# An antibody Fv against a bacterial GIY-YIG domain-containing protein

The starting design is an antibody Fv that sits across an arginine-rich face of its target, a bacterial GIY-YIG domain-containing protein.

Target: MVRQRSWSVYLVRCGDGALYTGITTDVSRRFAQHQQNGGKGAKYLRGKGPLQIVFKKEIGRRGLALRIERKIKRLSKGRKEELIEQDDMIKHMVTQAKEEPGSLACRA

Starting design: VH: QITLKESGPTLVKPTQTLTLTCTVSGFSLTSYNVHWIRQPPGKALEWLGVIHVSGKTYYNAAFMSRLTITKDNSKNQVVLTMNNMDPVDTATYYCAREDTVQGPLDYWGQGTLVTVSS VL: DIQMTQSPSSLSASVGDRVTITCKASQDILSVLAWYQQKPGKAPKLLIYDASSRYTGVPDRFSGSGYGTDFTFTISSLQPEDIATYFCQQDDDVPYTFGQGTKLEIK

The predicted pose of the binder on its target:
């Protein structure tokens, strides 16, 4: 058992081809919420079906998942498409996110 | 109006099992996770565990062997069961909700003091 | 477990003063830190989440800052109703862990 509670990052493809980035502890349940009209899903995704999960990756701690989500949201659509297709890209982003200021806490 | 309220015994003898019920109103247990936290007198808050909307539970390892959290979505109830109570378990017990997206504990119950003594 | 160390443990200040409380995490928690206010005999109230975001309805005299391991909570102009204990909490990983609290008094 590697981690008790773990956060994942995921991407949803909208009907118009746009990509939405999110994090959750349960990708399948969160995606079902996005597909429902009950107001539990992201407001951005309402009316933008059909929706499809096109990427998911278990990250771990919530703070790291949030940082990676932010990095992904800043990518161009072309770079997000590369992320979906290339295993090494997310691994590199995770490594960079761990090494950013604050992660190292000013250690010499 | 969002509320959580803890109920159960206020006095428990050593070795007995504590059962506390958190009754929620103004939100659905199918949409929010519920946590249990306690505060021993004069000490920092201690996280006990969480039950997720799915029913999956996660516990603090320090209490894992004697702690169970269950829920009944239709009754709006989350139940804490803690076996083999000891005087060091004397504390105010709180339930609190977590938004499945945002993460902080935005609403807490008023708390219930549980005293463990002979 | 991620340990949260808070200082000072108590603080006395006058109405109108700027009050600052600090919290240190034993490891990098990025921005994933909340601040709560707890009045005697009452449940904690969420004030700040994600280090610097003010929860709905919280007066703007309350603010938070910090990233990584060092975090600061500020009351820009202390009011009489701000008498309480304040504590930080990391929600980066379970178990959630809390600072021991800062008891704030008006002198």
């Amino acid at each position: 058992m590697v981690r008790q509670r773990s956060w994942s990052v995921y991407l949803v493809r909208c009907g118009d081809g746009a990509l939405y980035t999110g994090i959750t502890t349960d990708v399948s349940r969160r995606f079902a919420q996005h597909q429902q009209n009950g107001g539990k899903g992201a407001k951005y995704l309402r009316g933008k079906g059909p929706l499809q999960i096109v990427f998911k990756k278990e990250i771990g701690r919530r703070g790291l998942a949030l940082r990676i989500e932010r990095k992904i949201k800043r990518l161009s659509k072309g770079r997000k498409e590369e992320l979906i297709e290339q295993d090494d890209m997310i691994k590199h982003m995770v490594t960079q996110a761990k090494e950013e200021p604050g992660s190292l806490a000013c250690r010499a | 109006q969002i509320t959580l309220k803890e109920s159960g015994p206020t006095l428990v003898k050593p070795t007995q099992t504590l059962t506390l019920t958190c009754t929620v109103s103004g939100f659905s247990l199918t949409s929010y996770n519920v946590h249990w936290i306690r505060q021993p007198p004069g000490k920092a808050l201690e996280w006990l565990g969480v039950i997720h909307v799915s029913g999956k539970t996660y516990y603090n390892a320090a209490f894992m062997s004697r702690l169970t959290i269950t829920k009944d979505n239709s009754k709006n109830q989350v139940v804490l069961t803690m076996n083999n109570m000891d005087p060091v378990d004397t504390a105010t017990y709180y339930c609190a909700r977590e938004d499945t997206v945002q993460g902080p504990l935005d609403y807490w119950g008023q708390g219930t003091l549980v005293t463990v003594s002979s | 477990d991620i340990q949260m160390t808070q200082s000072p443990s108590s603080l006395s200040a006058s109405v109108g003063d700027r009050v600052t409380i600090t919290c240190k995490a034993s490891q990098d928690i990025l921005s994933v830190l909340a601040w709560y206010q707890q009045k005697p005999g009452k449940a904690p109230k969420l004030l700040i989440y994600d280090a610097s975001s003010r929860y709905t309805g919280v007066p703007d005299r309350f603010s938070g800052s910090g990233y990584g391991t060092d975090f600061t909570f500020t009351i820009s102009s202390l009011q009489p109703e701000d008498i309480a204990t304040y504590f930080c909490q990391q929600d980066d990983d379970v178990p959630y862990t809390f600072g021991q609290g800062t008891k704030l008094e008006i002198k």

All structures, and all judgments of how a change affects binding, are computed rather than measured. Numbering is sequential along each chain; binder residues are marked VH or VL, and unmarked residues are the target's.

VH H52, VH Y58, VH E98, VL V94 and VL Y96 gather around the target's R5. VL D91 and VL D92 form salt bridges with R62 and R61 respectively, while VL L30 rests on the helix bearing G63 and R67. Each step mutates the current lead, initially this design.

## 1. VH 101, VL 30 and VL 92

VH takes V to G at position 101, which grazes W7, R30 and R62. VL takes L to D at position 30, against G63 and R67, and D to L at position 92, which bonds with R61, R62 and G63. The variant's predicted grip loosens sharply, and no reliable pose emerges. Losing the R61 salt bridge may contribute, but the three effects cannot be separated.

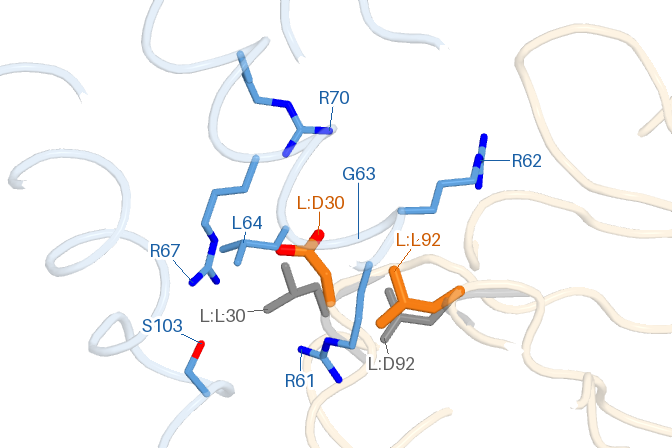
VL L30D and D92L overlaid on the earlier pose near R61 and R67, with old side chains gray, new ones orange and target residues blue. Only one of the repeated predictions is pictured each time, with dashes for its possible hydrogen bonds; the text follows the consensus of the predictions, so the two can differ.

## 2. VH 30 and VH 54

VH takes T to D at position 30, which brushes K40, and S to E at position 54, which brushes D26 and R29. The pair makes the modelled interaction stronger and is carried forward. VH D30 finds no stable contact and VH E54 lies near the like-charged D26, so their contacts do not explain the gain. Elsewhere, VH T57 gains a backbone hydrogen bond to R3, and VH V101 settles against R30. Added negative charge may suit this basic surface generally.

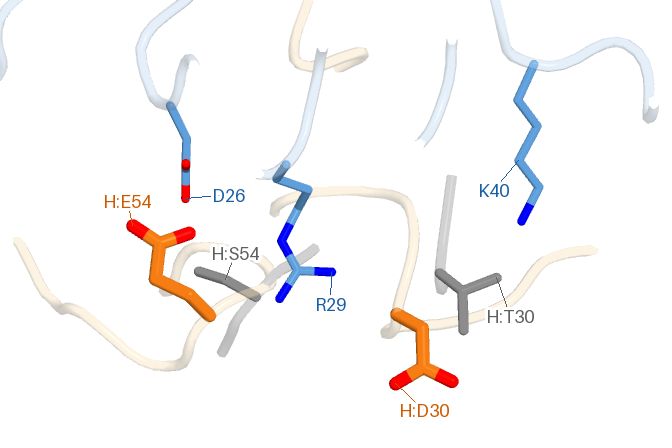
VH S54E and T30D with D26, R29 and K40.

## 3. VH 103 and VL 50

G to K at VH position 103, which grazes R62, accompanies D to T at VL position 50, which forms a salt bridge with it. The computed grip is looser than before. The lysine makes only glancing contact, the threonine has no steady partner, and the VH T57 bond disappears. Removing an acid and adding a base beside one arginine is probably unfavorable.

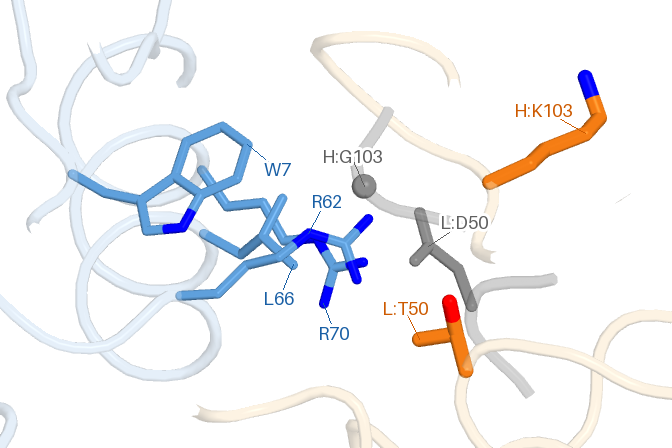
VL D50T and VH G103K around R62.

## 4. VH 102

The mutation is Q to M at VH position 102, which only brushes R62 in the current lead. The predicted hold loosens. The methionine gains a backbone hydrogen bond to R62, and VL D28 one to R61, while VH T57 loses its own to R3. This exchange does not clearly explain the decline.

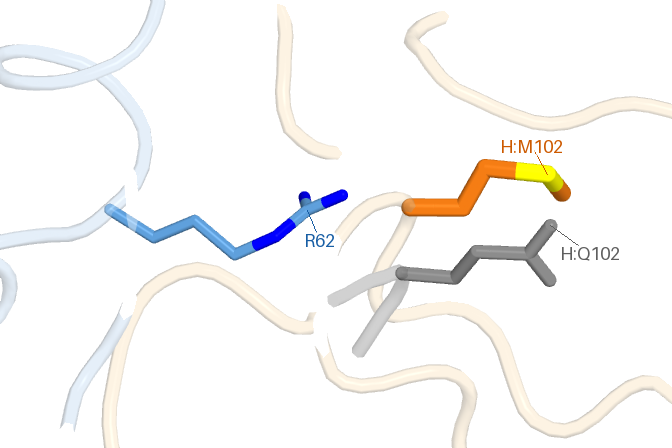
VH Q102M beside R62.

## 5. VH 56, VH 101 and VL 94

VH takes K to I at position 56 and V to I at position 101, and VL takes V to P at position 94. The old residues rest on R3, R30 and R5, respectively. The computed interaction becomes much weaker, with no dependable pose. Altered packing or a proline-constrained loop could be responsible.

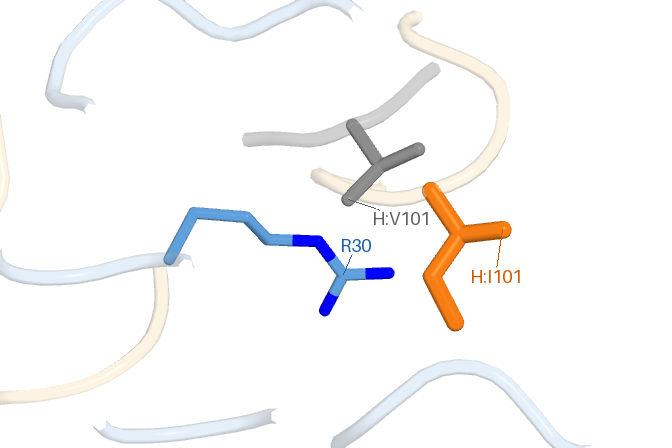
VH V101I overlaid on the earlier pose beside R30.

## 6. VH 101 and VH 103

VH takes V to W at position 101, against R30, and G to W at position 103, which grazes R62. The expected grip is far looser than before. The Fv cannot be placed with confidence; two bulky rings may be more than CDR-H3 can accommodate here.

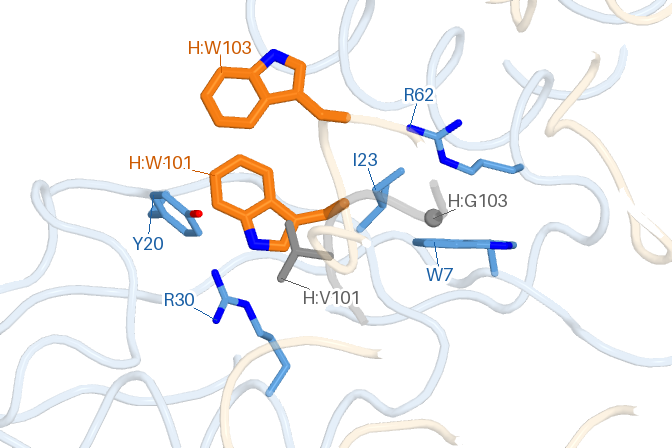
VH V101W and G103W with W7, R30 and R62.

## 7. VH 58

Y to F at VH position 58 removes the hydroxyl from a ring lying along R3, Q4 and R5. The predicted grip neither tightens nor loosens appreciably, and the current lead keeps tyrosine. Phenylalanine retains all three contacts, although those of VH T57 with R3 and VH V101 with R30 lapse. The hydroxyl appears dispensable.

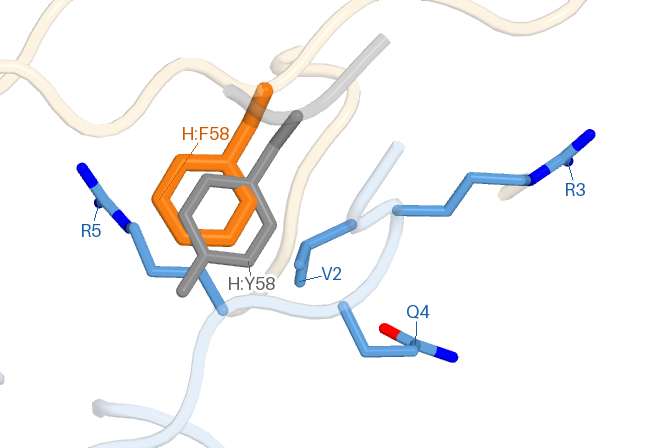
VH Y58F with R3, Q4 and R5.

## 8. VH 58 and VH 100

VH takes Y to T at position 58, removing that ring from R3, Q4 and R5, and T to V at position 100, which skims W7 and Q33. Together they make the modelled interaction much weaker, leaving no reliable pose. Lost ring packing is a plausible cause, though neither mutation is isolated.

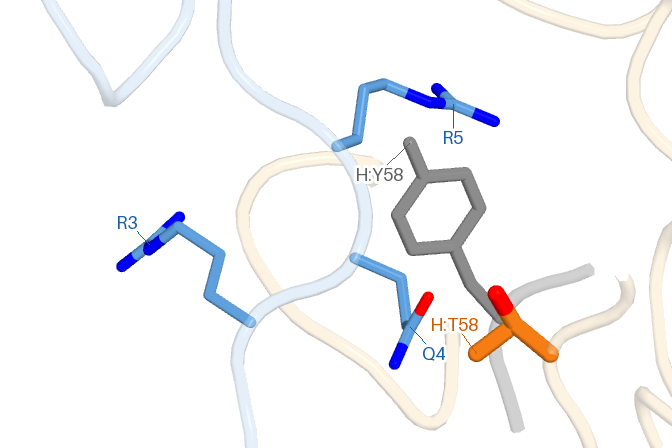
VH Y58T with R3, Q4 and R5.

## 9. VH 52 and VL 93

H to N at VH position 52, against R5 and T25, comes with D to K at VL position 93, against R61. The computed grip is far looser than before, and the pose is uncertain. Asparagine may pack less well than histidine, and lysine may repel R61.

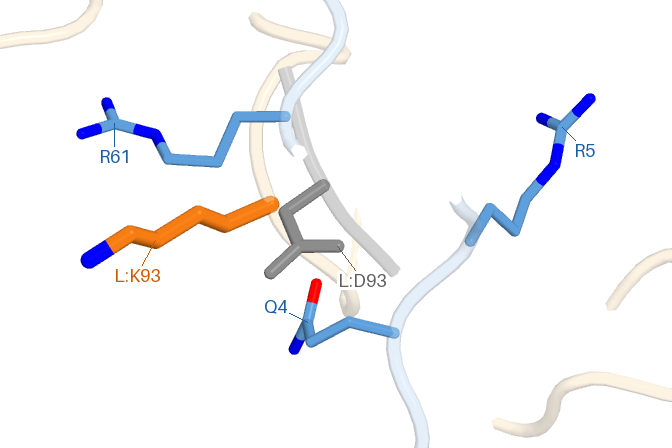
VL D93K with Q4, R5 and R61.

## 10. VL 92

The mutation is D to E at VL position 92. The aspartate pairs with R61 and hydrogen-bonds to the backbones of R62 and G63. The predicted hold loosens greatly, and no trustworthy pose remains. Since charge is conserved, the site seems to require aspartate's shorter reach at the start of the target helix.

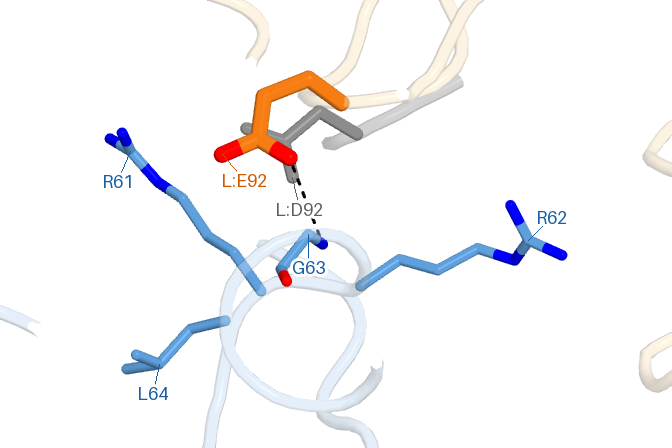
VL D92E with R61, R62 and G63.

## 11. VH 52

H to E at VH position 52 replaces the ring against R5 and T25. Relative to the current lead, the modelled interaction is weaker. Glutamate forms a salt bridge with R5, and hydrogen bonds appear from VH N33 to R29 and VL D28 to R61. However, VH T57 and VH Y58 lose R3, and VH V101 loses R30. The new charge pair apparently cannot repay the lost packing.

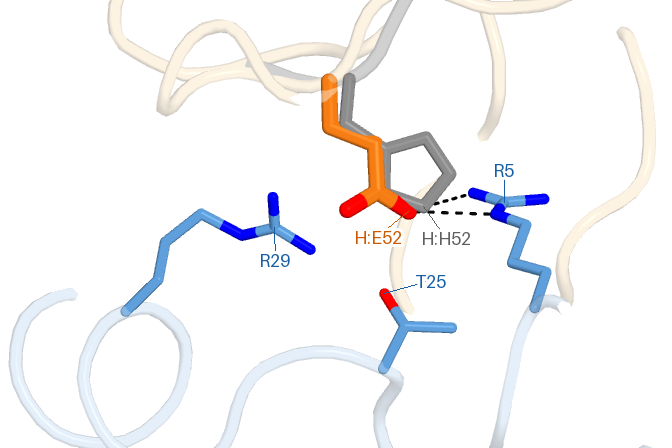
VH H52E with R5, T25 and R29.

## 12. VH 58

Y to Q at VH position 58 exchanges the ring along R3, Q4 and R5 for a flexible amide. The expected grip is far looser than before, with no dependable pose. Given that phenylalanine is tolerated, the flat aromatic surface is probably what matters.

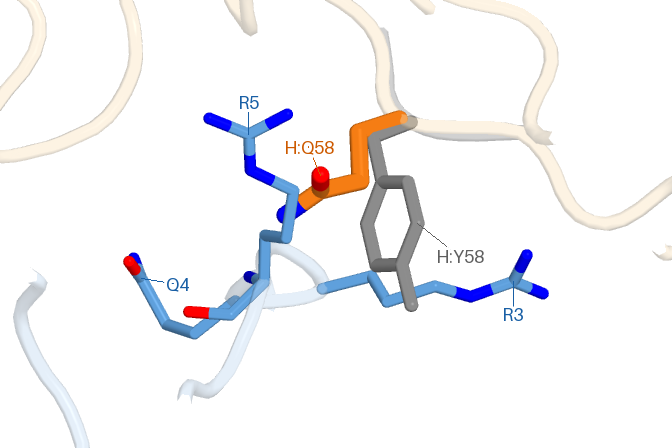
VH Y58Q overlaid on the earlier pose beside R3, Q4 and R5.

## 13. VH 52

H to L at VH position 52 substitutes a nonpolar side chain for the one touching R5 and T25. The predicted grip loosens sharply, and the Fv cannot be placed reliably. Histidine may fit by being both flat and polar, a combination that leucine, glutamate and asparagine do not reproduce at the same size.

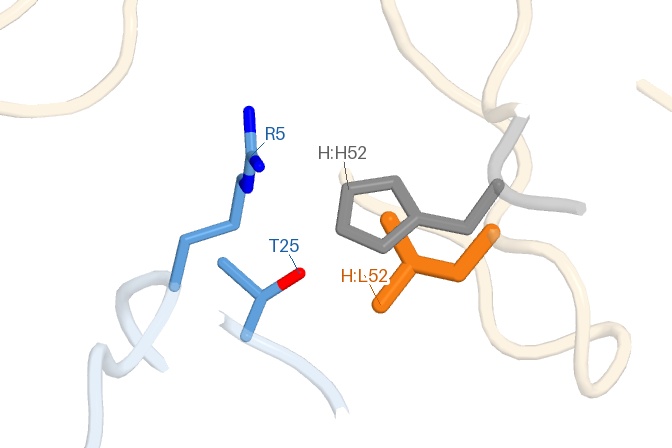
VH H52L with R5 and T25.

## 14. VL 91

D to N at VL position 91 neutralizes a salt-bridge partner of R62. This makes the computed interaction much weaker, leaving the pose unresolved. The two side chains are nearly equal in size, which points to the charge as the essential feature.

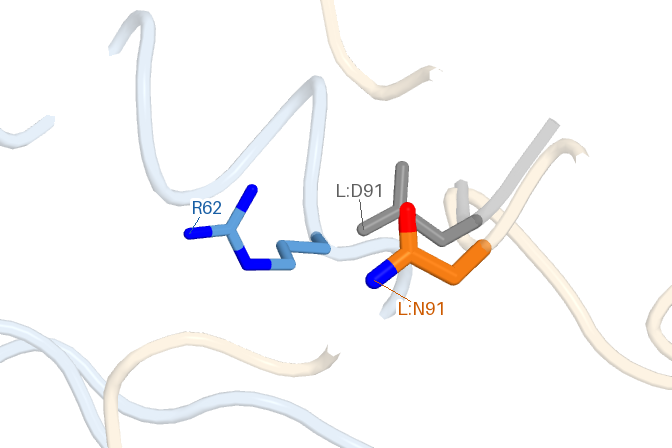
VL D91N with R62.

## 15. VH 54

E to K at VH position 54 reverses the charge near the target's D26. The predicted grip is far looser than before, and no reliable pose emerges. Although lysine might attract D26, the neighboring R29 and the broadly positive surface probably count for more.

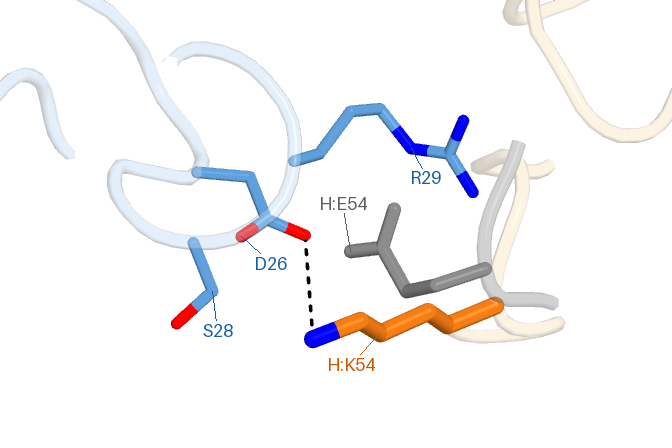
VH E54K with D26, S28 and R29.

## 16. VH 35, VL 30 and VL 96

VH takes H to D at position 35, which grazes R5. VL takes L to D at position 30, against G63 and R67, and Y to Q at position 96, which lies against R5 and hydrogen-bonds to it. The modelled grip tightens, and all three mutations enter the current lead.

VL D30 keeps the packing and adds salt bridges to R67 and R70, whereas VH D35 has no steady contact and VL Q96 only brushes R5. Elsewhere, VL D28 pairs with R67 and VH V101 gains a backbone bond to R62, while VL V32 leaves G63 and VH K56 nears the like-charged R3. The new salt bridges are a plausible cause, though no mutation is isolated. VL D30 also appears in step 1, suggesting that its companions drive that loss.

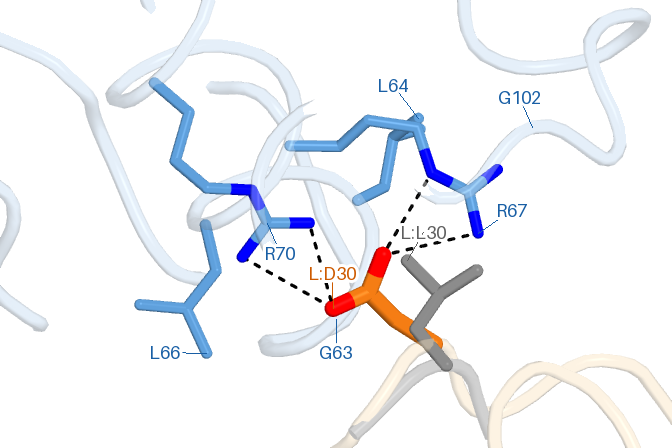
VL L30D with G63, R67 and R70.

## 17. VH 100

The mutation is T to E at VH position 100, which now rests against R29. It makes the predicted interaction stronger and is kept. Glutamate lies against W7 and T24, hydrogen-bonds to T24 and T25, including the latter's backbone, and forms a salt bridge with R29. VH K56 leaves R3 to pair with D26, VL Y67 bonds to R70, and VH V101 loses its bond to R62. Greater reach and negative charge probably let one side chain engage both strand and helix.

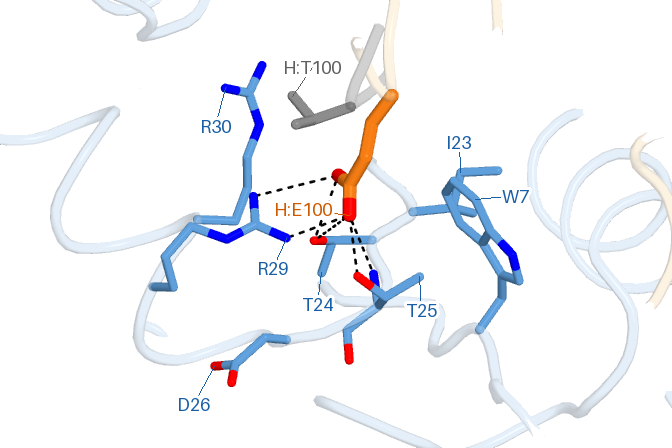
VH T100E with W7, T24, T25 and R29.

## What the target wants from a binder

The best design is that of step 17, predicted to bind far better than the start. It carries D30, D35, E54 and E100 in VH, and D30 and Q96 in VL.

Final design: VH: QITLKESGPTLVKPTQTLTLTCTVSGFSLDSYNVDWIRQPPGKALEWLGVIHVEGKTYYNAAFMSRLTITKDNSKNQVVLTMNNMDPVDTATYYCAREDEVQGPLDYWGQGTLVTVSS VL: DIQMTQSPSSLSASVGDRVTITCKASQDIDSVLAWYQQKPGKAPKLLIYDASSRYTGVPDRFSGSGYGTDFTFTISSLQPEDIATYFCQQDDDVPQTFGQGTKLEIK

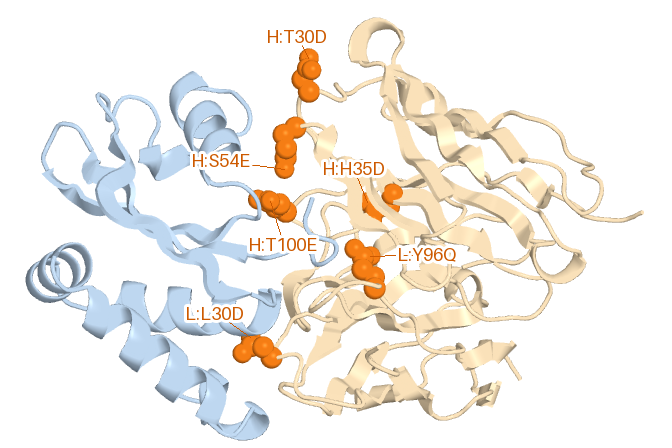
The final complex, with the target pale blue, the binder pale orange and side chains that differ from the start as orange spheres.

The predictions favor acids placed against the target's arginines. VL D92 pairs with R61, VL D50 and VL D91 with R62, VL D28 with R67, and VL D30 with R67 and R70. VH E54 and VH E100 both reach R29 in the final model, while VH E98 and VL D91 hold R5. Around the target's N-terminal loop, the predictions also favor rings: histidine at VH 52, and tyrosine or phenylalanine at VH 58.

They disfavor lysine at VH 54, methionine at VH 102, neutralizing VL D91, and paired tryptophans at VH 101 and 103. Negative charge alone is not enough, since glutamate lowers predicted binding at both VH 52 and VL 92. An acid is favored where its length and shape also fit the site.